# DUF2007 domain minibinder: substitution notes

The target is a DUF2007 domain-containing protein from Gammaproteobacteria, and the binder is an 83-residue minibinder. Both the structures and the changes in binding come from computation: a model predicts each interface and judges it, and nothing here is measured. Whether any of these designs really binds is unknown.

Target sequence: MKLVYTHESKILVDSVRLLLEENGISTTLRNEFSSSAVGELSPIDTWPEVWVDEHSYLRATKVIDAMNSQIEERAWRCSGCGEENEATFEICWNCLKERVE

Starting binder sequence: GPSAEVYEVKFRDRRLIVGIEGDRRYLIAFSKGRMRVALLSKEQAEEMIKLIKKIQELEDEKEILKYMAKGFYLFRKIKKKQQ

This is the structural model for those sequences.
């Protein structure tokens, strides 16, 4: 198994695990109790870790690298109300009118 | 460690998460196999949490899609302001 992601934030680490699993990559979480142990002080240098099998490593790193990309998808403007809408949605958030090319 | 609060909603291939961890507030958006992250002000986090709770109450798929689309629109505006 190989380490692919670690961060001090459990929220981000858990979210990256969701991302990888949505992309068909099985994960193992290590040090998941480093900040949640009752009555125990966690070492400052132990963060939660996301691990994958060796055969998934390159695919996992590509998925994680895409997360860091600054590629912006084009927004679209509703023809009915003029509001800007996020590229991945087929209807307007304001008036429900369907996207027109 | 710091307490964590997580508010999330999933609809089809889209997910919105607000995570509060100490003094950090995250908005995390999943779409089309991608994850994007923005930092939130306290006011932005409160607004996004209300939106997530509203979506969680809905049963009609068109209404769910509308408010999900609003969530991603707000994500985009927040990210553009940070660039």

## The site

The binder meets the target with a four-stranded sheet and its second helix. The sheet covers the target's first helix, where I11, L12, V16, L18 and L19 offer a greasy surface, with E8, S9 and E22 as polar neighbors. M67, from another target helix, adds to the greasy patch. The binder's F30 and M35 lie over this region, R15 pairs with the target's E22, and E21 hydrogen-bonds to the target's S9 and to the backbone of K10.

The binder's second helix runs along the target's later strands and tail. Its L65, M68, A69 and F72 surround the target's F89, while K70 and Y73 rest against W93. The target's E72, E73, E83, E84 and E86 make this side strongly acidic, and the binder's R36 and R76 face it.

Each variant below is compared with the parent sequence, the best design at that point. A variant predicted to bind better becomes the next parent; otherwise the parent stays.

## S31Q

The substitution S31Q, on the binder's third strand, is predicted to leave binding about the same. In the parent sequence, S31 hydrogen-bonds to the target's T88 and touches it. Q31 keeps the touch but not the hydrogen bond, while the binder's R76 gains a salt bridge with the target's E86. The new charge pairing may offset the lost hydrogen bond. S31 stays.

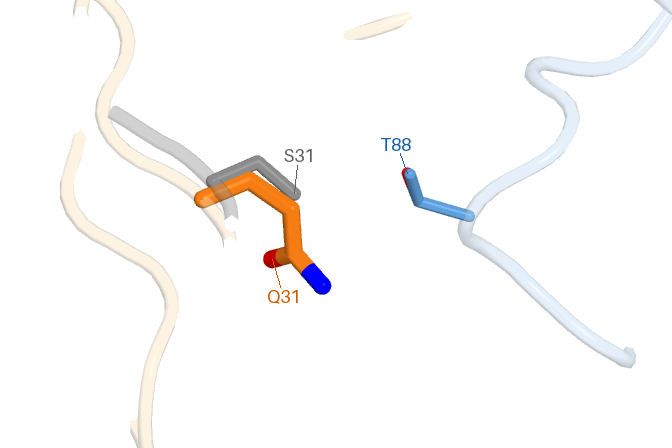
S31Q on the binder, with the target's T88. Dashes in these pictures mark polar contacts in a single prediction; the discussion ignores those that don't recur across predictions.

## E21R

The substitution E21R, on the second strand, is predicted to weaken binding greatly. E21 hydrogen-bonds to the target's S9 and to the backbone of K10, and also lies against S9 and I11. For R21 the model finds no reliable placement, so there are no new contacts to read. A likely reason is charge: the swap puts a positive side chain where a negative one sat beside the target's K10. E21 stays.

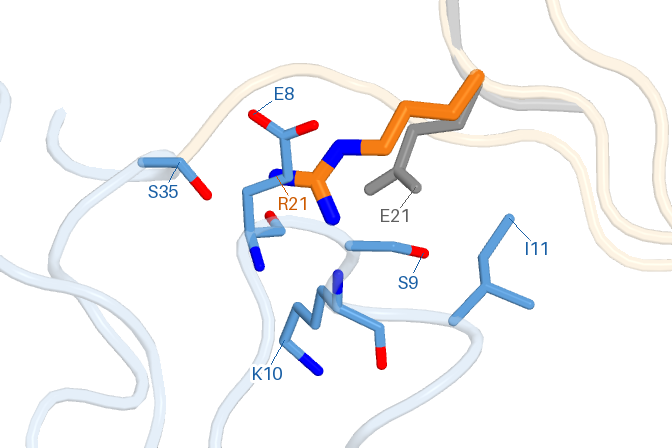
E21R, with the variant laid onto the earlier design's pose and the target's E8, S9, K10, I11 and S35 shown.

## K70M

The substitution K70M, on the second helix, is predicted to make no clear difference. K70 rests against the target's W93, and so does M70. The binder's R76 also comes to lie against the target's E86. Contact with the tryptophan seems to need length more than charge, since both side chains are long and flexible. K70 stays.

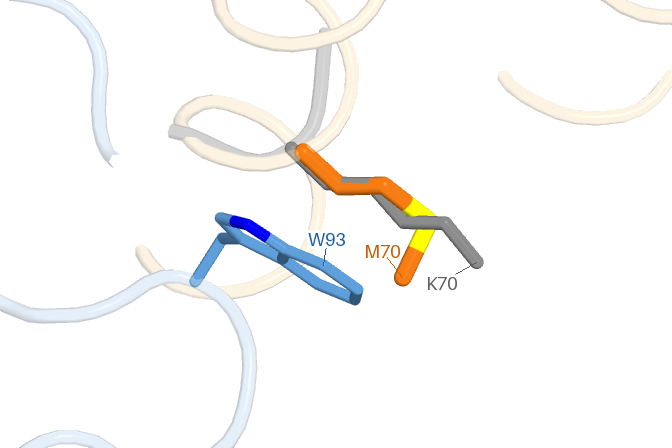
K70M on the binder, with the target's W93.

## K62E

The substitution K62E, near the start of the second helix's contact surface, is predicted to hold binding level. K62 hardly reaches the target's L96, whereas E62 rests against it, and the binder's R76 again picks up contact with the target's E86. The extra contact brings no predicted gain, perhaps because a charged side chain gets little from a greasy leucine. K62 stays.

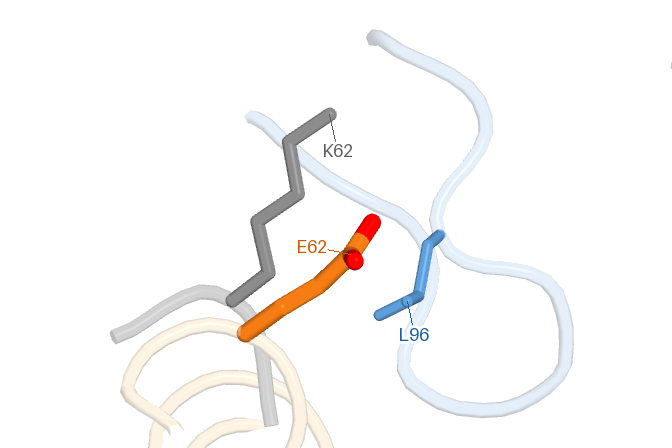
K62E on the binder, with the target's L96.

## R15F

The substitution R15F, on the second strand, is predicted to weaken binding. R15 forms a salt bridge with the target's E22; F15 scarcely meets that residue. The binder's F30 also loses its contact with the target's S15. The simplest inference is that an uncharged ring cannot replace the arginine's pairing with a glutamate. R15 stays.

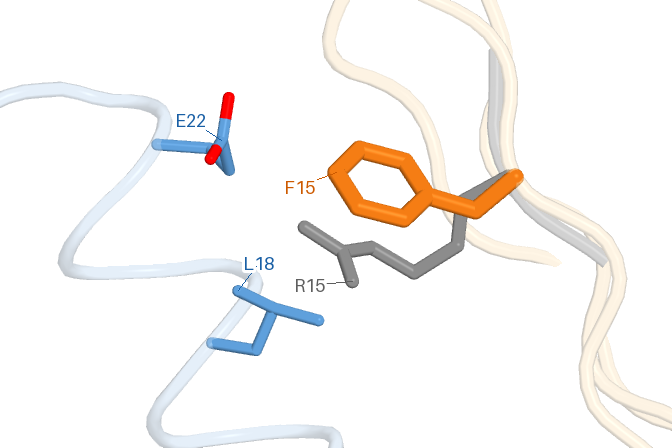
R15F on the binder, with the target's L18 and E22.

## I28M

The substitution I28M, on the third strand, is predicted to strengthen binding. I28 sits against the target's S15, and M28 keeps that contact. Elsewhere, the binder's R76 gains contact with the target's E86. Methionine is longer and more flexible than isoleucine, which may let it settle better against this helix, but the listed contacts hardly account for the gain. M28 is carried forward into the new parent sequence.

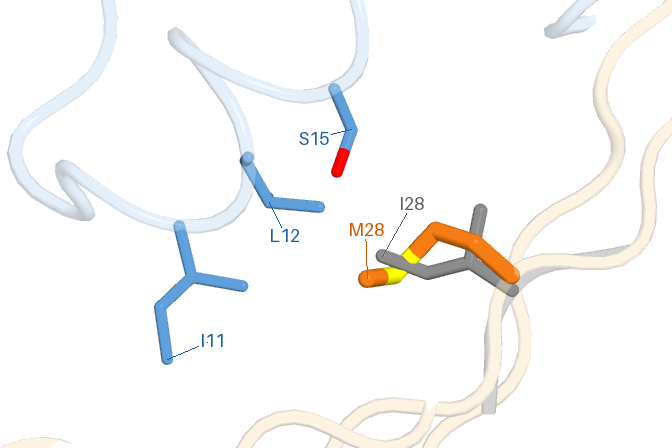
I28M on the binder, with the target's I11, L12 and S15.

## R15Q

The substitution R15Q is predicted to weaken binding. In the current parent, R15 lies against the target's L18 and forms a salt bridge with E22. Q15 barely meets either residue. Glutamine is polar but uncharged, so, like phenylalanine at this position, it cannot pair with the glutamate; that shared lack is the likely cause. R15 stays.

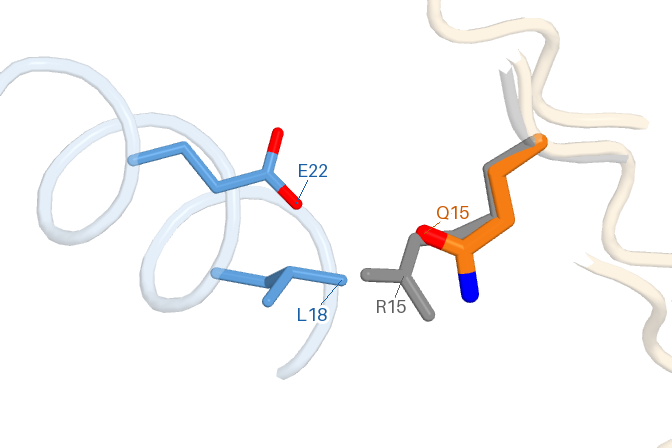
R15Q on the binder, with the target's L18 and E22.

## Y73L

The substitution Y73L, on the second helix, is predicted to change binding little. Y73 rests against the target's E84 and W93. L73 keeps both contacts and adds N85. Around it, the binder's K66 reaches W93 and Q83 hydrogen-bonds to the target's E72, while R24 loses contact with the target's E8. An aromatic ring does not appear essential here, perhaps because leucine also offers W93 a greasy surface. Y73 stays.

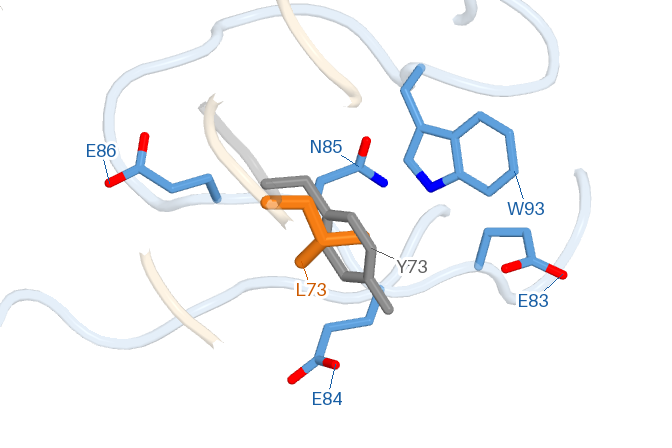
Y73L on the binder, with the target's E83, E84, N85, E86 and W93.

## A69F, F72M, Q83H

The combined substitutions A69F, F72M and Q83H are predicted to weaken binding. A69 touches the target's F89 and W93, and F69 adds I91. F72 lies against the target's E86 and F89, but M72 keeps only F89. At the chain end, Q83 hydrogen-bonds to the target's Q70, while H83 has no lasting contact.

The binder's R14 and L65 both lose contact with F89, and A4 loses I11. The much larger side chain at position 69 may crowd its neighbors around F89, though the trial cannot separate the three changes. A69, F72 and Q83 stay.

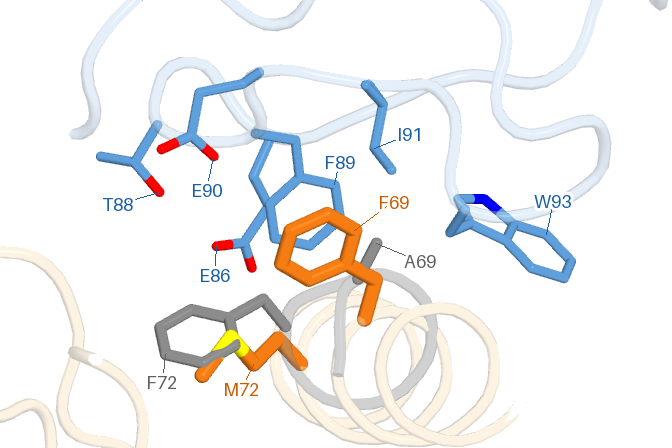
A69F and F72M on the binder, with the target's E86, T88, F89, E90, I91 and W93.

## R14K, F30N, G33S

The combined substitutions R14K, F30N and G33S are predicted to weaken binding greatly. R14 hydrogen-bonds to the backbone of the target's T88, lies against F89 and pairs with E90. K14 keeps the hydrogen bond and the F89 contact and adds contact with T88, but the salt bridge goes. F30 covers the target's S15, L18 and L19; N30 scarcely touches S15. G33 gives a backbone hydrogen bond to the target's N23, which S33 lacks.

Binder residues R15 and R34 also lose contacts, with the target's L18 and the backbone of A66, while M28 gains I11. Putting a polar asparagine against greasy leucines is a plausible source of trouble, but the combination does not isolate it. R14, F30 and G33 stay.

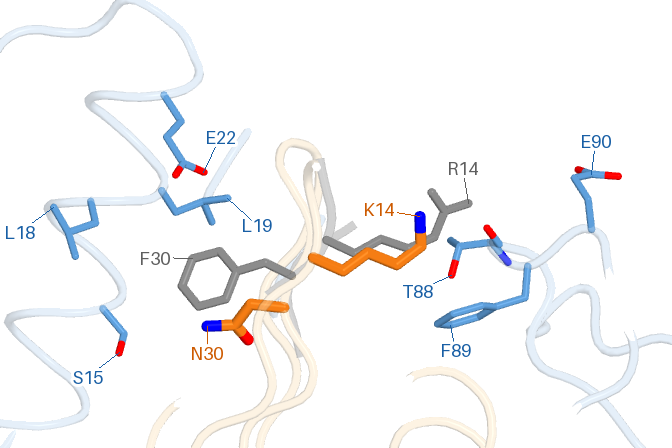
R14K and F30N on the binder, with the target's S15, L18, L19, E22, T88, F89 and E90.

## K80R

The substitution K80R, near the end of the second helix, is predicted to leave binding essentially unchanged. K80 forms a salt bridge with the target's E84, and R80 forms the same one. Both side chains carry a positive charge, which fits the flat result. K80 stays.

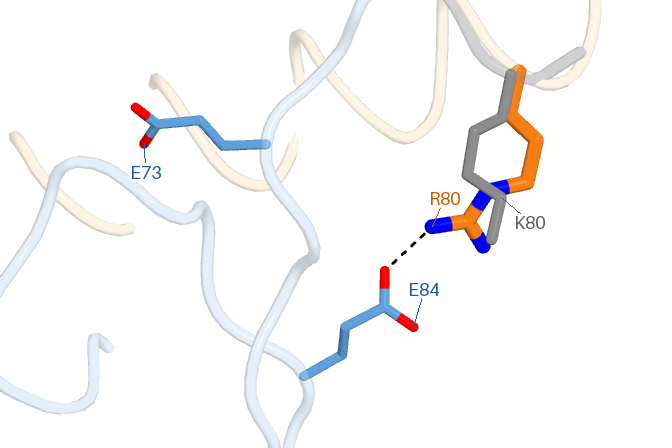
K80R on the binder, with the target's E73 and E84.

## R76N

The substitution R76N, on the second helix, is predicted to have no clear effect on binding. R76 lies against the target's A75 and E86 and forms a salt bridge with E84. N76 hardly reaches E86 and makes none of the other contacts. Asparagine is shorter and uncharged, so the loss of contact is expected, but the contacts do not explain why binding holds up. R76 stays.

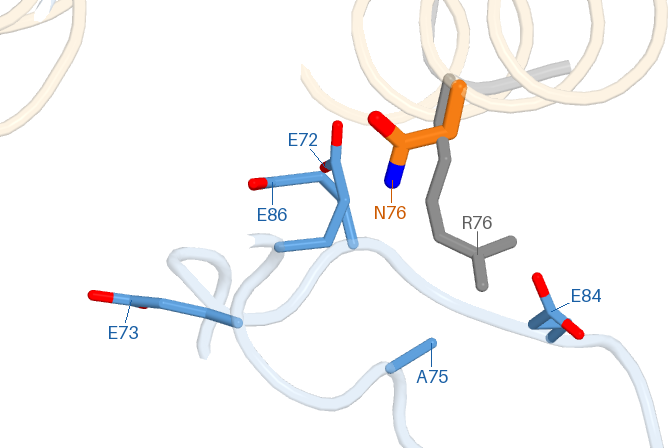
R76N on the binder, with the target's E72, E73, A75, E84 and E86.

## E21L, K32N, L65F

The combined substitutions E21L, K32N and L65F are predicted to weaken binding greatly. E21 hydrogen-bonds to the target's S9 and to the backbone of K10; L21 keeps only the contact with I11. K32 rests against the target's T88, which N32 scarcely meets. L65 and F65 both lie against the target's F89 and I91.

Elsewhere, the binder's V6 loses I11 and R24 loses E8, although Y26 gains I11 and G1 forms backbone hydrogen bonds with the target's S36 and A37. Leucine cannot make the polar contacts of E21, a likely part of the loss, but the other changes may contribute. E21, K32 and L65 stay.

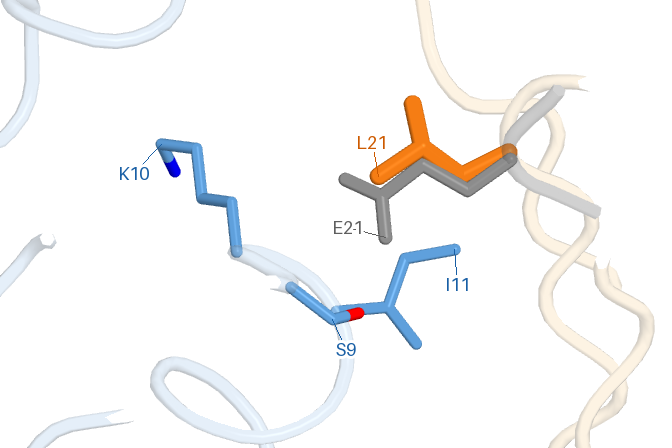
E21L on the binder, with the target's S9, K10 and I11.

## R14K

The substitution R14K, now on its own, is predicted to strengthen binding. R14 hydrogen-bonds to the backbone of the target's T88, lies against F89 and pairs with E90. K14 keeps the first two contacts and adds contact with T88, but gives up the salt bridge; the binder's A4 also loses I11. The contacts do not clearly explain the gain, though they suggest that the E90 pairing matters little.

The result also suggests that the large loss in the earlier combination comes from F30N, G33S or both. K14 joins M28 in the new parent sequence.

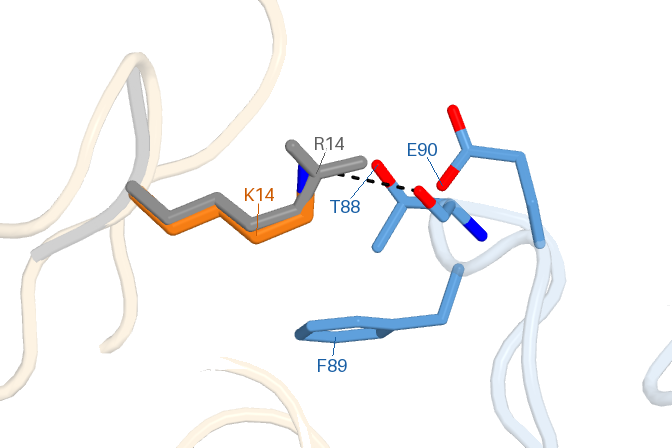
R14K on the binder, with the target's T88, F89 and E90.

## K80R, second trial

The substitution K80R, repeated in the current parent, is predicted to keep binding about where it was. Here K80 has no lasting contact with the target, while R80 forms a salt bridge with E84. The added pairing brings no clear benefit, perhaps because this charge near the helix end is exposed to water. K80 stays.

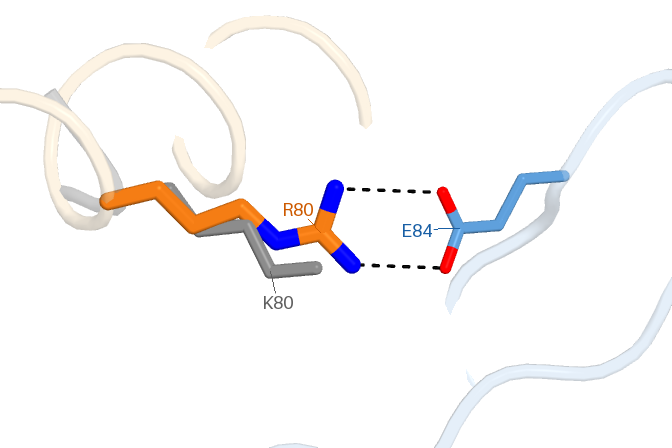
K80R on the binder in its second trial, with the target's E84.

## R15Q, K62Q, K70I

The combined substitutions R15Q, K62Q and K70I are predicted to weaken binding greatly. R15 again lies against the target's L18 and pairs with E22, and Q15 again hardly touches them. K62 is only marginally near L96, and Q62 has no lasting contact. K70 and I70 both rest against W93.

The binder's K10 forms a new salt bridge with the target's E22, but K14 loses contact with T88. Since R15Q alone already weakens predicted binding, losing that charge probably contributes; the shares of the other changes are unknown. R15, K62 and K70 stay.

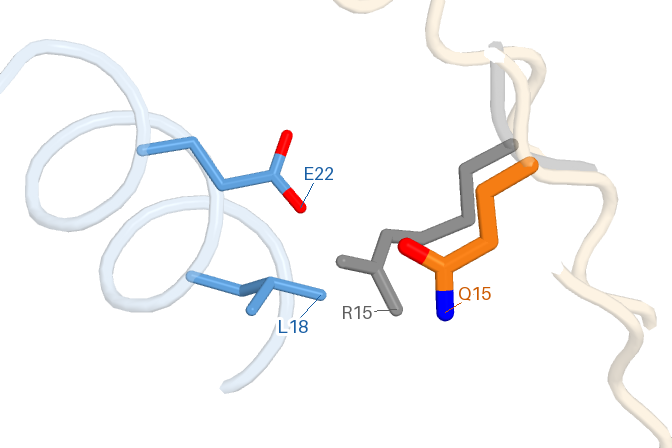
R15Q on the binder within the combined variant, with the target's L18 and E22.

## F30M, L40I, I52V

The combined substitutions F30M, L40I and I52V are predicted to give no clear change. F30 covers the target's S15, L18 and L19. M30 keeps both leucines and trades S15 for E22. Positions 40 and 52 have no lasting contact with the target before or after.

Elsewhere, the binder's A4 regains I11, F72 gains T88 and G1 forms a backbone hydrogen bond with the target's S35, while M28 loses S15. Methionine is greasy like phenylalanine, which may be why the leucine contacts survive. F30, L40 and I52 stay.

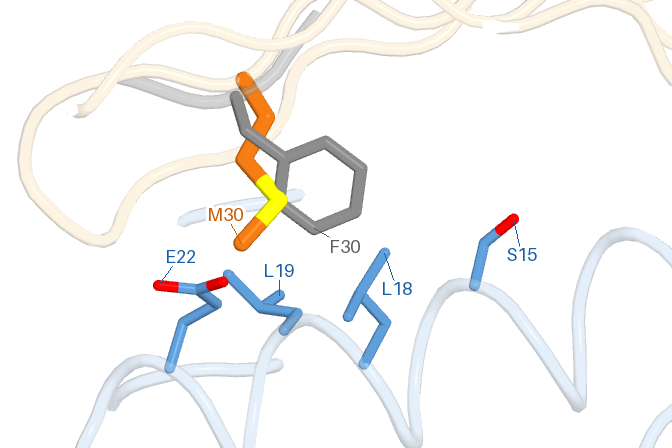
F30M on the binder, with the target's S15, L18, L19 and E22.

## V37I, K66R, K80R

The combined substitutions V37I, K66R and K80R are predicted to strengthen binding. V37 sits against the target's L12, and the larger I37 also reaches M67. K66 touches the target's L96; R66 keeps that contact, adds W93, and hydrogen-bonds to the backbone of W93 and N94. K80 has no lasting contact, whereas R80 pairs with the target's E72 and E84.

The binder's R34 and R36 also gain contact with the target's E73, and K14 now hydrogen-bonds to the side chain of T88 instead of its backbone. Because K80R alone shows no clear effect, V37I, K66R or the combination is the likelier source of the gain. I37, R66 and R80 all enter the new parent sequence.

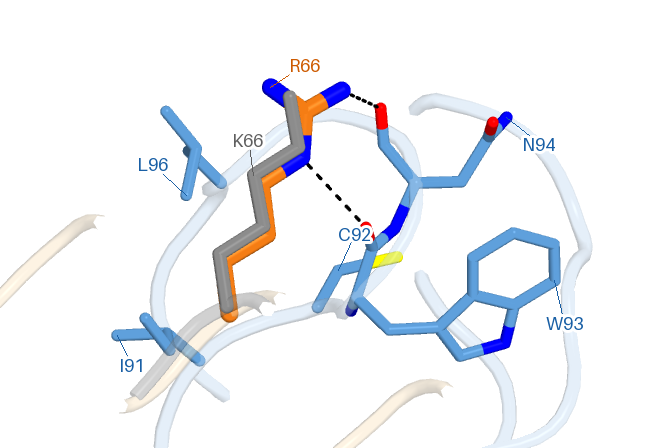
K66R on the binder, with the target's I91, C92, W93, N94 and L96.

## F30M, R36Q, R76P

The combined substitutions F30M, R36Q and R76P are predicted to weaken binding greatly. F30 covers the target's L18 and L19, and M30 keeps only L18. R36 pairs with the target's E86 and lies against E73; Q36 barely meets N68 and T88. R76 forms salt bridges with the target's E72, E84 and E86 and hydrogen-bonds to the backbone of E73, whereas P76 scarcely touches E86.

K14 loses its contacts with T88, and K32 loses a salt bridge with E73. The binder's M28 gains I11, and the backbone of I37 hydrogen-bonds to the target's N68. Removing two positive charges from an acidic surface is a likely cause, though no single change is isolated. F30, R36 and R76 stay.

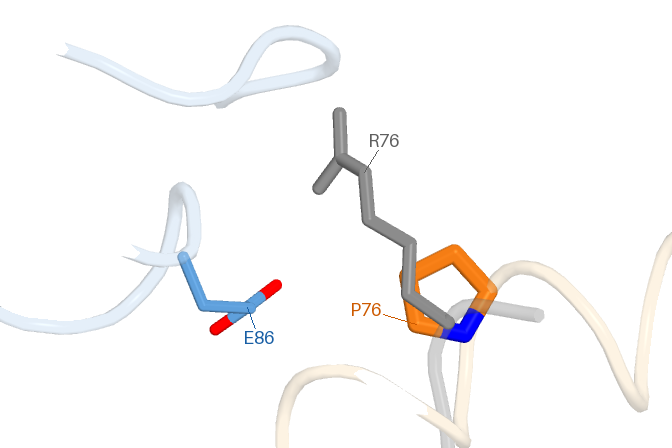
R76P, with the old binder laid onto the new pose and the target's E86 shown.

## The final design

The best design is the parent sequence that carries R14K, I28M, V37I, K66R and K80R. It is predicted to bind far more strongly than the starting design, and the model is confident of its interface.

Final binder sequence: GPSAEVYEVKFRDKRLIVGIEGDRRYLMAFSKGRMRIALLSKEQAEEMIKLIKKIQELEDEKEILRYMAKGFYLFRKIKRKQQ

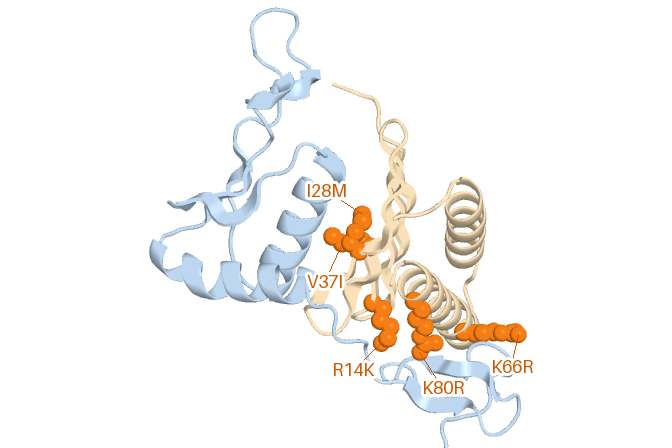
The whole final complex, with the target in pale blue, the binder in pale orange, and the side chains that differ from the start as orange spheres.

## What this target wants from a binder

The predictions favor charge matched to the target's first helix. Position 15 wants a positive side chain facing the target's E22: phenylalanine and glutamine both weaken predicted binding. Position 21 wants glutamate, near the target's S9 and K10. Arginine there is predicted to be very costly, and leucine appears in a combination that fares just as badly.

Between these polar anchors, the sheet should stay greasy. Methionine is favored over isoleucine at position 28. Phenylalanine suits position 30 against the target's L18 and L19; methionine is tolerated in one combination, while asparagine appears in a failing one. Isoleucine at position 37 belongs to a combination that helps, so its own value is likely but unproven. Lysine is favored over arginine at position 14, even without the E90 salt bridge.

On the second helix, positions 65, 69 and 72 surround the target's F89. It is prudent to keep leucine, alanine and phenylalanine there, since their replacements appear only in weakened combinations. Positions 70 and 73 need contact with W93 but accept different side chains: methionine and leucine, respectively, cause no clear change. Arginine at position 66 reaches W93, N94 and L96 in a combination that helps.

Positive charge suits the acidic surface around the target's E72, E73, E84 and E86, but not every charge counts equally. Position 80 accepts lysine or arginine, and asparagine at position 76 was tolerated in an earlier parent. Losing the arginines at 36 and 76 together, alongside F30M, is predicted to be very harmful. The main things to avoid are reversed charge at position 21, lost charge at position 15, and several changes at once among residues that already hold the interface.